Researcher: The target is a DUF1904 family protein from Fusobacterium: MPFVKISGISKEKVIEISEDLKNIIVKETETPKERIRVFYDSTVEIFDQKEVTERIMIDIQWLPRPKEMREKVSQAYFSYFEDRGYKNIRIYFEDINKEYYFVKN

The starting nanobody, numbered sequentially along its chain, is: ELQLVESGGGLVQAGGSLTVSCAASGRTVSSFIMGWSRQAPGKERELVAVILRSGSTYYADTVKGRFTISRDNAKNTLYLQMNSLKPEDTAMYYCAASEGDFDTWDYWGQGTQVTVSG

The predicted pose of the binder on its target:
Amino acid sequence: MPFVKISGISKEKVIEISEDLKNIIVKETETPKERIRVFYDSTVEIFDQKEVTERIMIDIQWLPRPKEMREKVSQAYFSYFEDRGYKNIRIYFEDINKEYYFVKN
Amino acid sequence: ELQLVESGGGLVQAGGSLTVSCAASGRTVSSFIMGWSRQAPGKERELVAVILRSGSTYYADTVKGRFTISRDNAKNTLYLQMNSLKPEDTAMYYCAASEGDFDTWDYWGQGTQVTVSG
Repeated sequence: MPFVKISGISKEKVIEISEDLKNIIVKETETPKERIRVFYDSTVEIFDQKEVTERIMIDIQWLPRPKEMREKVSQAYFSYFEDRGYKNIRIYFEDINKEYYFVKN
Repeated sequence: ELQLVESGGGLVQAGGSLTVSCAASGRTVSSFIMGWSRQAPGKERELVAVILRSGSTYYADTVKGRFTISRDNAKNTLYLQMNSLKPEDTAMYYCAASEGDFDTWDYWGQGTQVTVSG
């Protein structure tokens, strides 16, 4: 169950690109698209007493996958944003520990 | 209902090669993400190779370049070719399948023992 949280761009832009972000994970991992959730993160980075407006931060939580998949998803995301004129992109993966993850539908 | 049965394990000398097989019945292996995991005595189970429905493959660092996962859809069988075997590769090898949630392995075989001497 991949959770993709992104900050440093507008909510409108996140809505616009959310399907592309999901499709990249589908391509690299074959996770069903309906299991991939994208979140707009409205937090603001502060550096040198100013708001940072040009850093895209992407946090991905998922149940553990081969290390090579994380690298491939990262490279595809880097290319996706760079092709659209964005720079200064950081991606962090966090493995979900299944023992601490509970679901009720 | 998918059933998985491993075979082909055995004793092999270090530096040798061995292929283990996983015969599937009930459903077609191409419908699943398929994988091989291994467990040595006293250790946690380790995923060593994965093949996606597309045919794309992924390997653990400890086996990359030495192990090859493949499938034969006509025989409904998954394979793990293991080359340049080391004593550290000694383990019970399990075949597994995931229906669509890569994070969850829904079906497991009973395992086949691979022992590398020397």

Modeller: All structures and binding changes here are computed predictions, not laboratory measurements.

Researcher: Can the binder mutation R53N be regarded as beneficial for engaging the target?

Modeller: No, it is predicted to be detrimental. R53, in CDR2, lies against target E30, forming a salt bridge and a backbone hydrogen bond with it. Asparagine is shorter and neutral, so losing the charge pair is a likely cause, though the variant has no reliable pose to inspect.

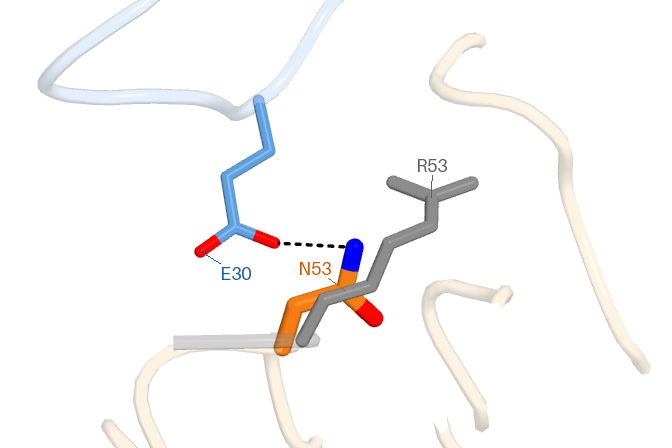
R53N is shown with target E30, with the old side chain gray, the new one orange and the target blue. Only one of the repeated predictions is pictured each time, with dashes for its possible hydrogen bonds; the text goes by what most predictions agree on, which may be fewer bonds.

Researcher: Does R53S with D101N outperform the incumbent, our best design so far?

Modeller: No, it is predicted to underperform. Binder R53 pairs with target E30, and D101 in CDR3 pairs with target R35. Neutral replacements cannot keep either salt bridge, but the new pose is uncertain and the two effects cannot be separated.

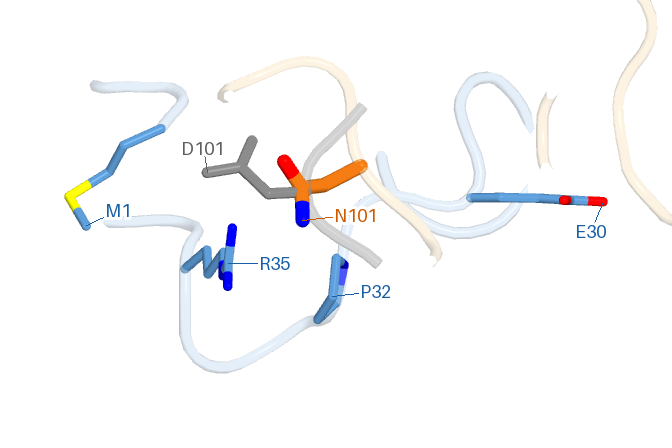
D101N is shown with target M1, E30, P32 and R35.

Researcher: After G100Y, does binding go down?

Modeller: No, predicted binding stays about level. Binder G100 only grazes target E30, P32 and R35, whereas tyrosine rests against P32 and R35. There seems to be room for a ring, but the added contact brings no clear benefit, and the mutation is not kept.

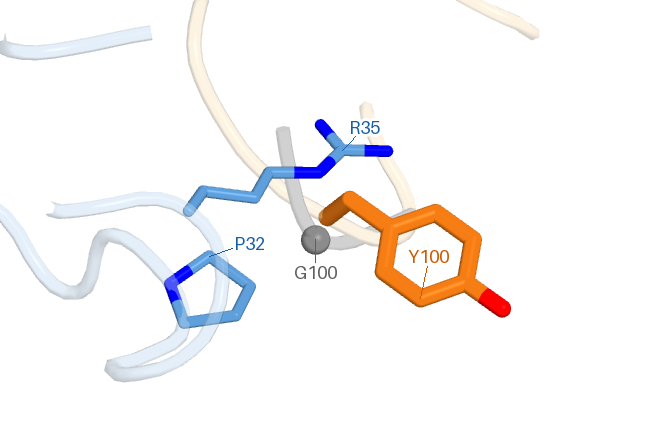
G100Y is shown with target P32 and R35.

Researcher: Is L52F with D101N beneficial?

Modeller: No, it is predicted to be strongly detrimental. L52, in CDR2, nestles against target T29, E30 and M69. Phenylalanine may be too bulky there, while D101N again removes the charge facing target R35. Without a dependable pose, both explanations remain inferences.

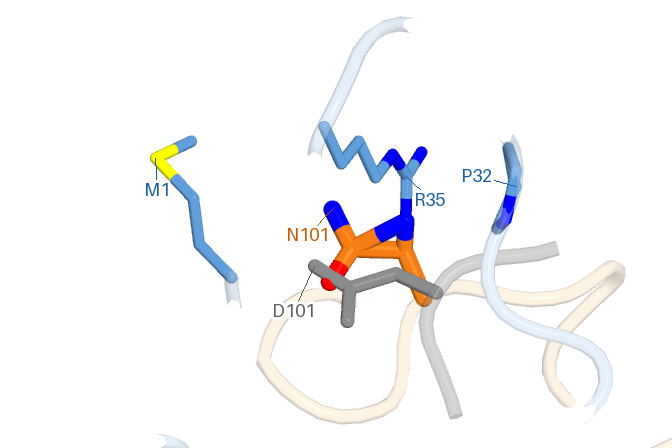
D101N is shown with target M1, P32 and R35.

Researcher: Is it correct to say that L52W with R53Y outperforms the incumbent?

Modeller: No, it falls far behind in the prediction and cannot be placed with confidence. Two large aromatics replace the leucine beside target T29 and M69 and the arginine paired with target E30. Crowding and the lost charge could both contribute.

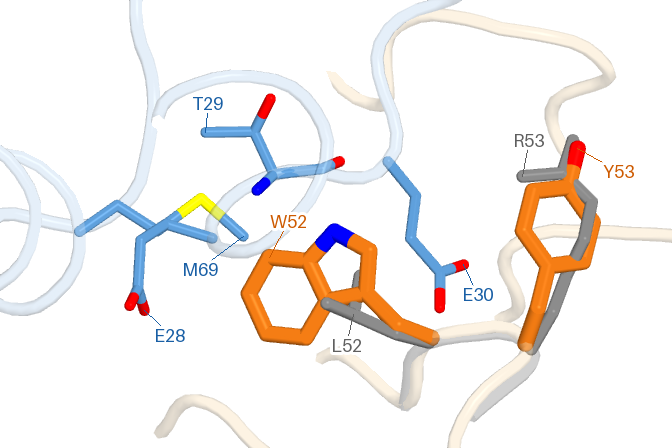
L52W and R53Y are laid onto the earlier design's pose, beside target E28, T29, E30 and M69.

Researcher: Does binding drop after L52H with R53Y?

Modeller: Yes, predicted binding drops sharply, again with no trustworthy pose. Histidine is smaller than tryptophan, but its polar ring may be a poor substitute for leucine against target M69. Tyrosine also cannot form the salt bridge to target E30, so neither mutation takes the blame alone.

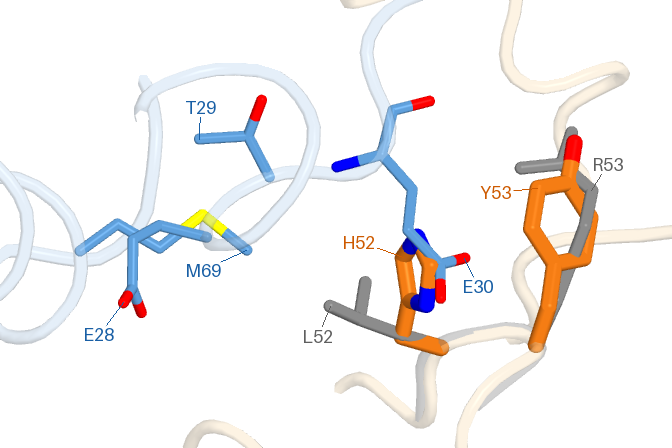
L52H and R53Y are laid onto the earlier design's pose, beside target E28, T29, E30 and M69.

Researcher: Can L52K alone be considered beneficial?

Modeller: No, it is predicted to be highly detrimental. Lysine might seem a partner for target E30, but the leucine it replaces also touches target T29 and M69. The variant's pose is unresolved, though I infer that this spot favors a nonpolar side chain over a charge that would have to shed water.

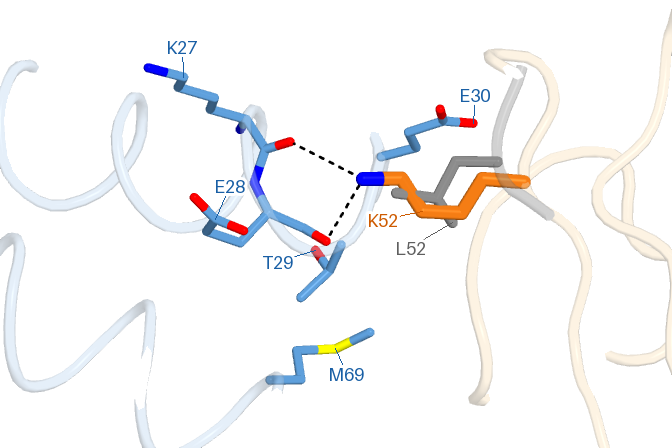
L52K is shown with target K27, E28, T29, E30 and M69.

Researcher: Does Y58F with G100A outperform the incumbent?

Modeller: Yes, it is predicted to outperform it, and both mutations carry forward. Binder F58 gives up tyrosine's hydrogen bond to the backbone of target E28 but keeps its ring against target P66, E68, M69 and K72, suggesting that the hydroxyl is dispensable. Binder A100, like glycine, only skims target E30, P32 and R35. Binder Y59 also gains a backbone hydrogen bond to target E68. This trial does not show which mutation earns the credit.

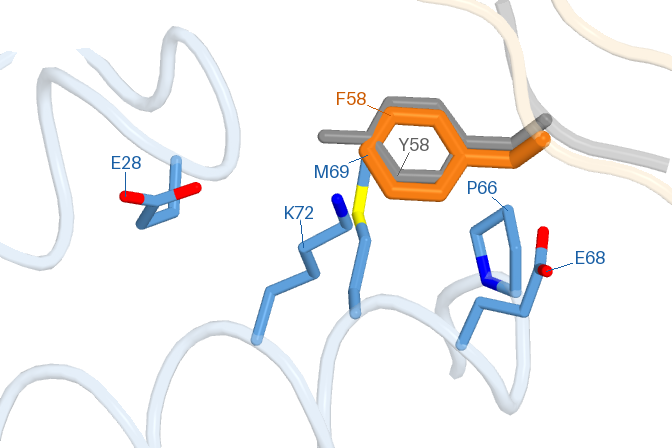
Y58F is shown with target E28, P66, E68, M69 and K72.

Researcher: After I33R with R53S, does binding go down?

Modeller: Yes, modelled binding falls steeply. I33, in CDR1, lightly brushes target T29 and E30. Arginine there might in principle replace the charge removed from binder position 53, but no convincing pose emerges. Moving a positive charge near E30 apparently does not recreate the original arrangement.

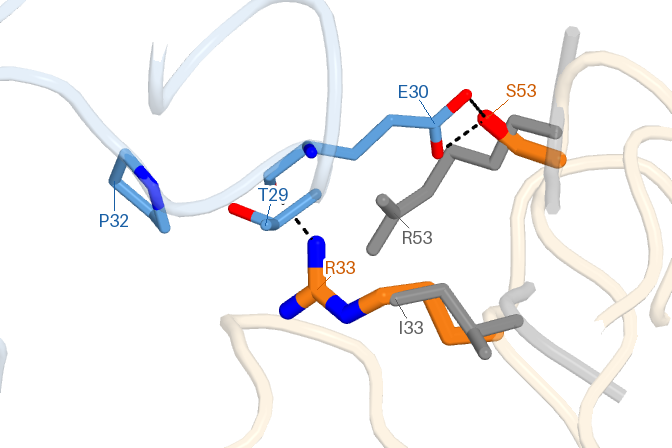
R53S and I33R are shown with target T29, E30 and P32.

Researcher: Is F102M with T104E beneficial for engagement?

Modeller: Yes, the pair is predicted to be beneficial and joins the incumbent. In CDR3, M102 keeps phenylalanine's contacts with target P66 and M69, though not with R65 in this comparison. Binder E104 loses threonine's hydrogen bond to target K98 and hardly reaches it. Meanwhile, binder D103 switches its salt bridge from target R35 to R65. Flexible methionine may let the loop settle differently, but neither mutation is tested alone.

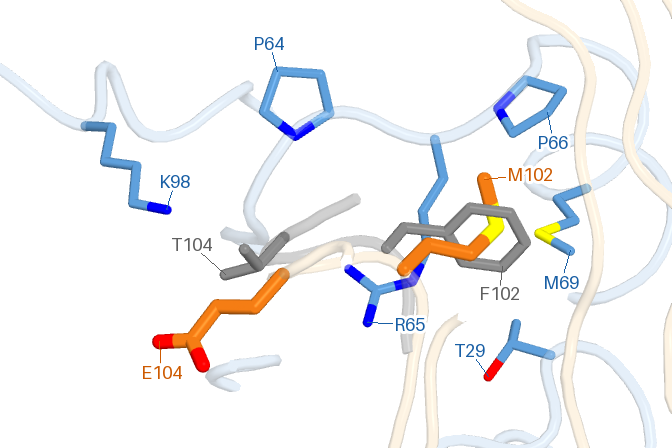
F102M and T104E are shown with target T29, P64, R65, P66, M69 and K98.

Researcher: Is it fair to say that I33S outperforms the incumbent?

Modeller: No, it is predicted to underperform by a wide margin, with no reliable pose. Binder I33 makes only glancing contact with target T29 and E30, which does not explain so large a loss. Its branched, nonpolar side chain may instead support the neighboring binding loops.

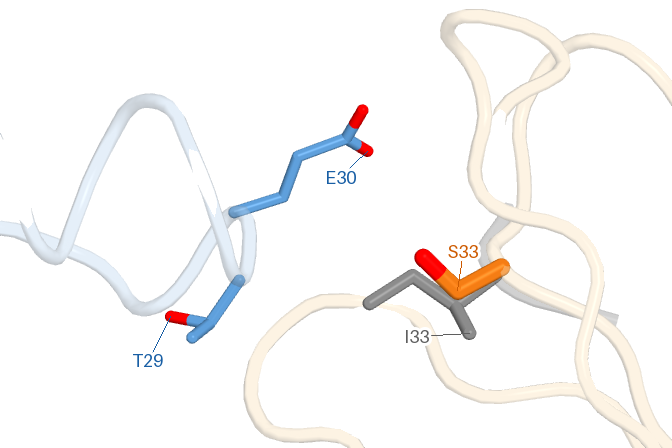
I33S is shown with target T29 and E30.

Researcher: Does binding fall with S54W and F58H?

Modeller: Yes, it is expected to fall a long way. Binder W54 keeps the backbone hydrogen bond to target E30 and leans on target K27 and E30, but serine's additional hydrogen bond disappears. Binder H58 still meets target P66, M69 and K72, but no longer E68.

Elsewhere, binder L47 and D61 gain contacts with target P66 and K67 respectively, while binder L52 leaves target M69 and binder D101 loses a salt bridge to target R65. The new contacts seemingly cannot make up for the disturbed ones, and either mutation could be responsible.

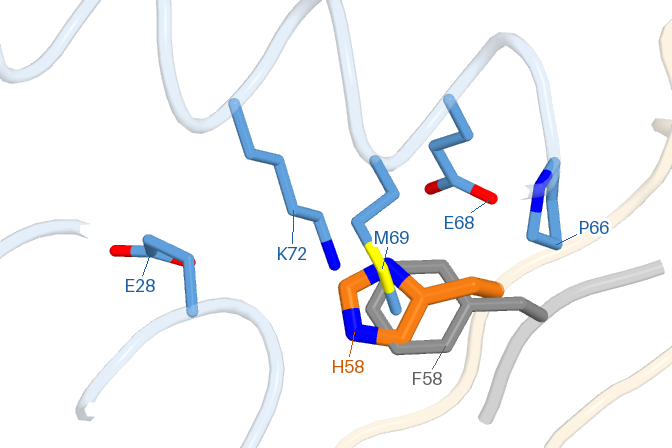
F58H is shown with target E28, P66, E68, M69 and K72.

Researcher: Can S31E be regarded as beneficial?

Modeller: No, it is inconsequential in the prediction, so the incumbent stays. Neither serine nor glutamate at this CDR1 position makes lasting contact with the target, and the added charge probably has no partner within reach.

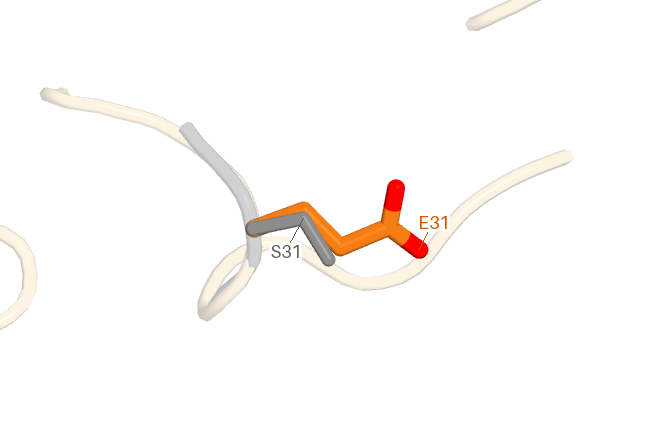
S31E is shown with no target residue close enough to be drawn.

Researcher: Does the Y59P variant outperform the incumbent?

Modeller: Yes, it is predicted to do better and becomes the incumbent. Despite the backbone bond noted earlier, Y59 in CDR2 has no consistent target contact in this comparison, and proline only grazes target P66 and E68. Binder D61 gains contact with target K67, while binder D101 loses a salt bridge to target R65. Those changes do not clearly explain the gain. Proline may restrain the backbone beside binder F58 in a useful shape.

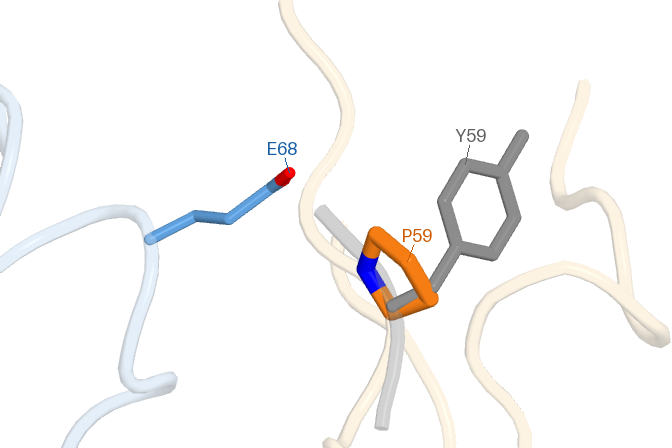
Y59P is shown with target E68.

Researcher: After L52V with D103L, does binding go down?

Modeller: Yes, predicted binding goes down. The shorter binder V52 retains target E30 but no longer reaches T29 or M69. Binder L103 sits against target L63 and R65, but lacks aspartate's salt bridge to R65 and its hydrogen bond to the backbone of target M1.

Binder D101 picks up a bridge to target R65, yet binder S54 loses a hydrogen bond to target E30 and binder K64 loses its bridge to target E68. Looser packing and lost polar pairing may both matter.

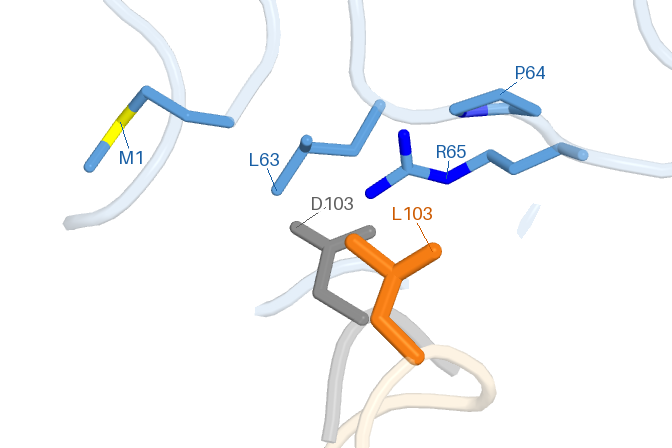
D103L is shown with target M1, L63, P64 and R65.

Researcher: Is L52W on its own beneficial?

Modeller: No, it is predicted to be severely detrimental, and no firm pose is found. This time binder R53 is intact, so tryptophan alone is enough to cause the loss. The space that leucine fills against target T29, E30 and M69 probably cannot accept such a broad, rigid ring.

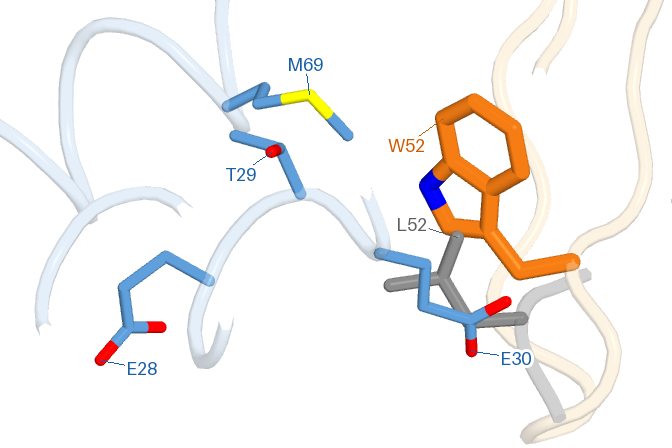
L52W is shown with target E28, T29, E30 and M69.

Researcher: Is it correct that D101I with D103E outperforms the incumbent?

Modeller: No, it is predicted to perform far worse. Binder I101 touches target T31 and R65, giving up aspartate's contact with P32 and salt bridge to R35. Binder E103 stays against target L63 but loses the bonds to R65 and the M1 backbone. Since glutamate preserves the charge, reach and geometry may matter at 103, although the change at 101 could also displace the loop.

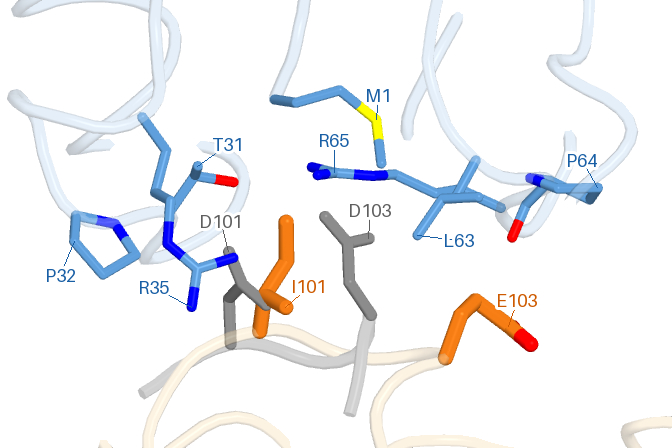
D101I and D103E are shown with target M1, T31, P32, R35, L63, P64 and R65.

Researcher: Which design comes out best overall?

Modeller: The incumbent carrying Y58F, Y59P, G100A, F102M and T104E is predicted to bind far better than the start, with a confidently modelled interface. Its sequence is: ELQLVESGGGLVQAGGSLTVSCAASGRTVSSFIMGWSRQAPGKERELVAVILRSGSTFPADTVKGRFTISRDNAKNTLYLQMNSLKPEDTAMYYCAASEADMDEWDYWGQGTQVTVSG

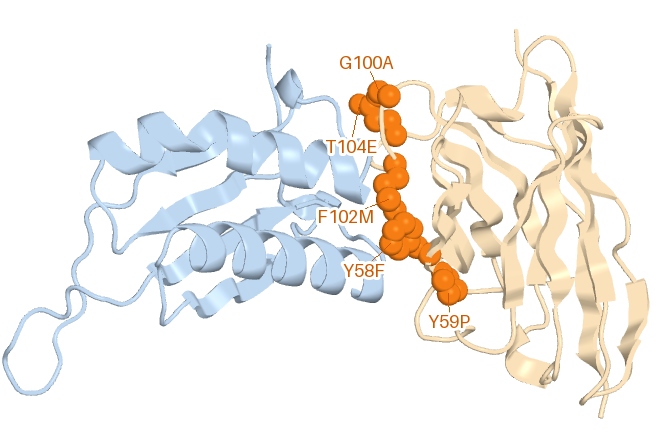
The whole final complex shows the target in pale blue and the binder in pale orange, with side chains that differ from the start as orange spheres.

Researcher: What does this target want from a binder?

Modeller: The predictions favor well-fitted nonpolar side chains around target P66 and M69. Binder F58 and M102 touch both, with M102 also meeting target R65 in the final complex, while binder L52 reaches M69 and framework L47 reaches P66. Proline is favored at binder position 59, perhaps for backbone shape. The other retained mutations are supported only as pairs.

Around that patch, the predictions favor matched polar partners: binder R53 and S54 for target E30, binder D101 for target R35, and binder D103 for target R65 and the M1 backbone. In the framework, K64 pairs with target E68 and D61 rests on target K67.

They argue against aromatic or positively charged replacements for binder L52, and even valine loses ground within a pair. Every variant replacing binder I33, R53, D101 or D103 fares worse, as does S54W with F58H, though many of these changes come in combination. Extra bulk at 100 or a negative charge at 31 offers no clear predicted gain, while I33 shows that a residue with little target contact can still be worth preserving.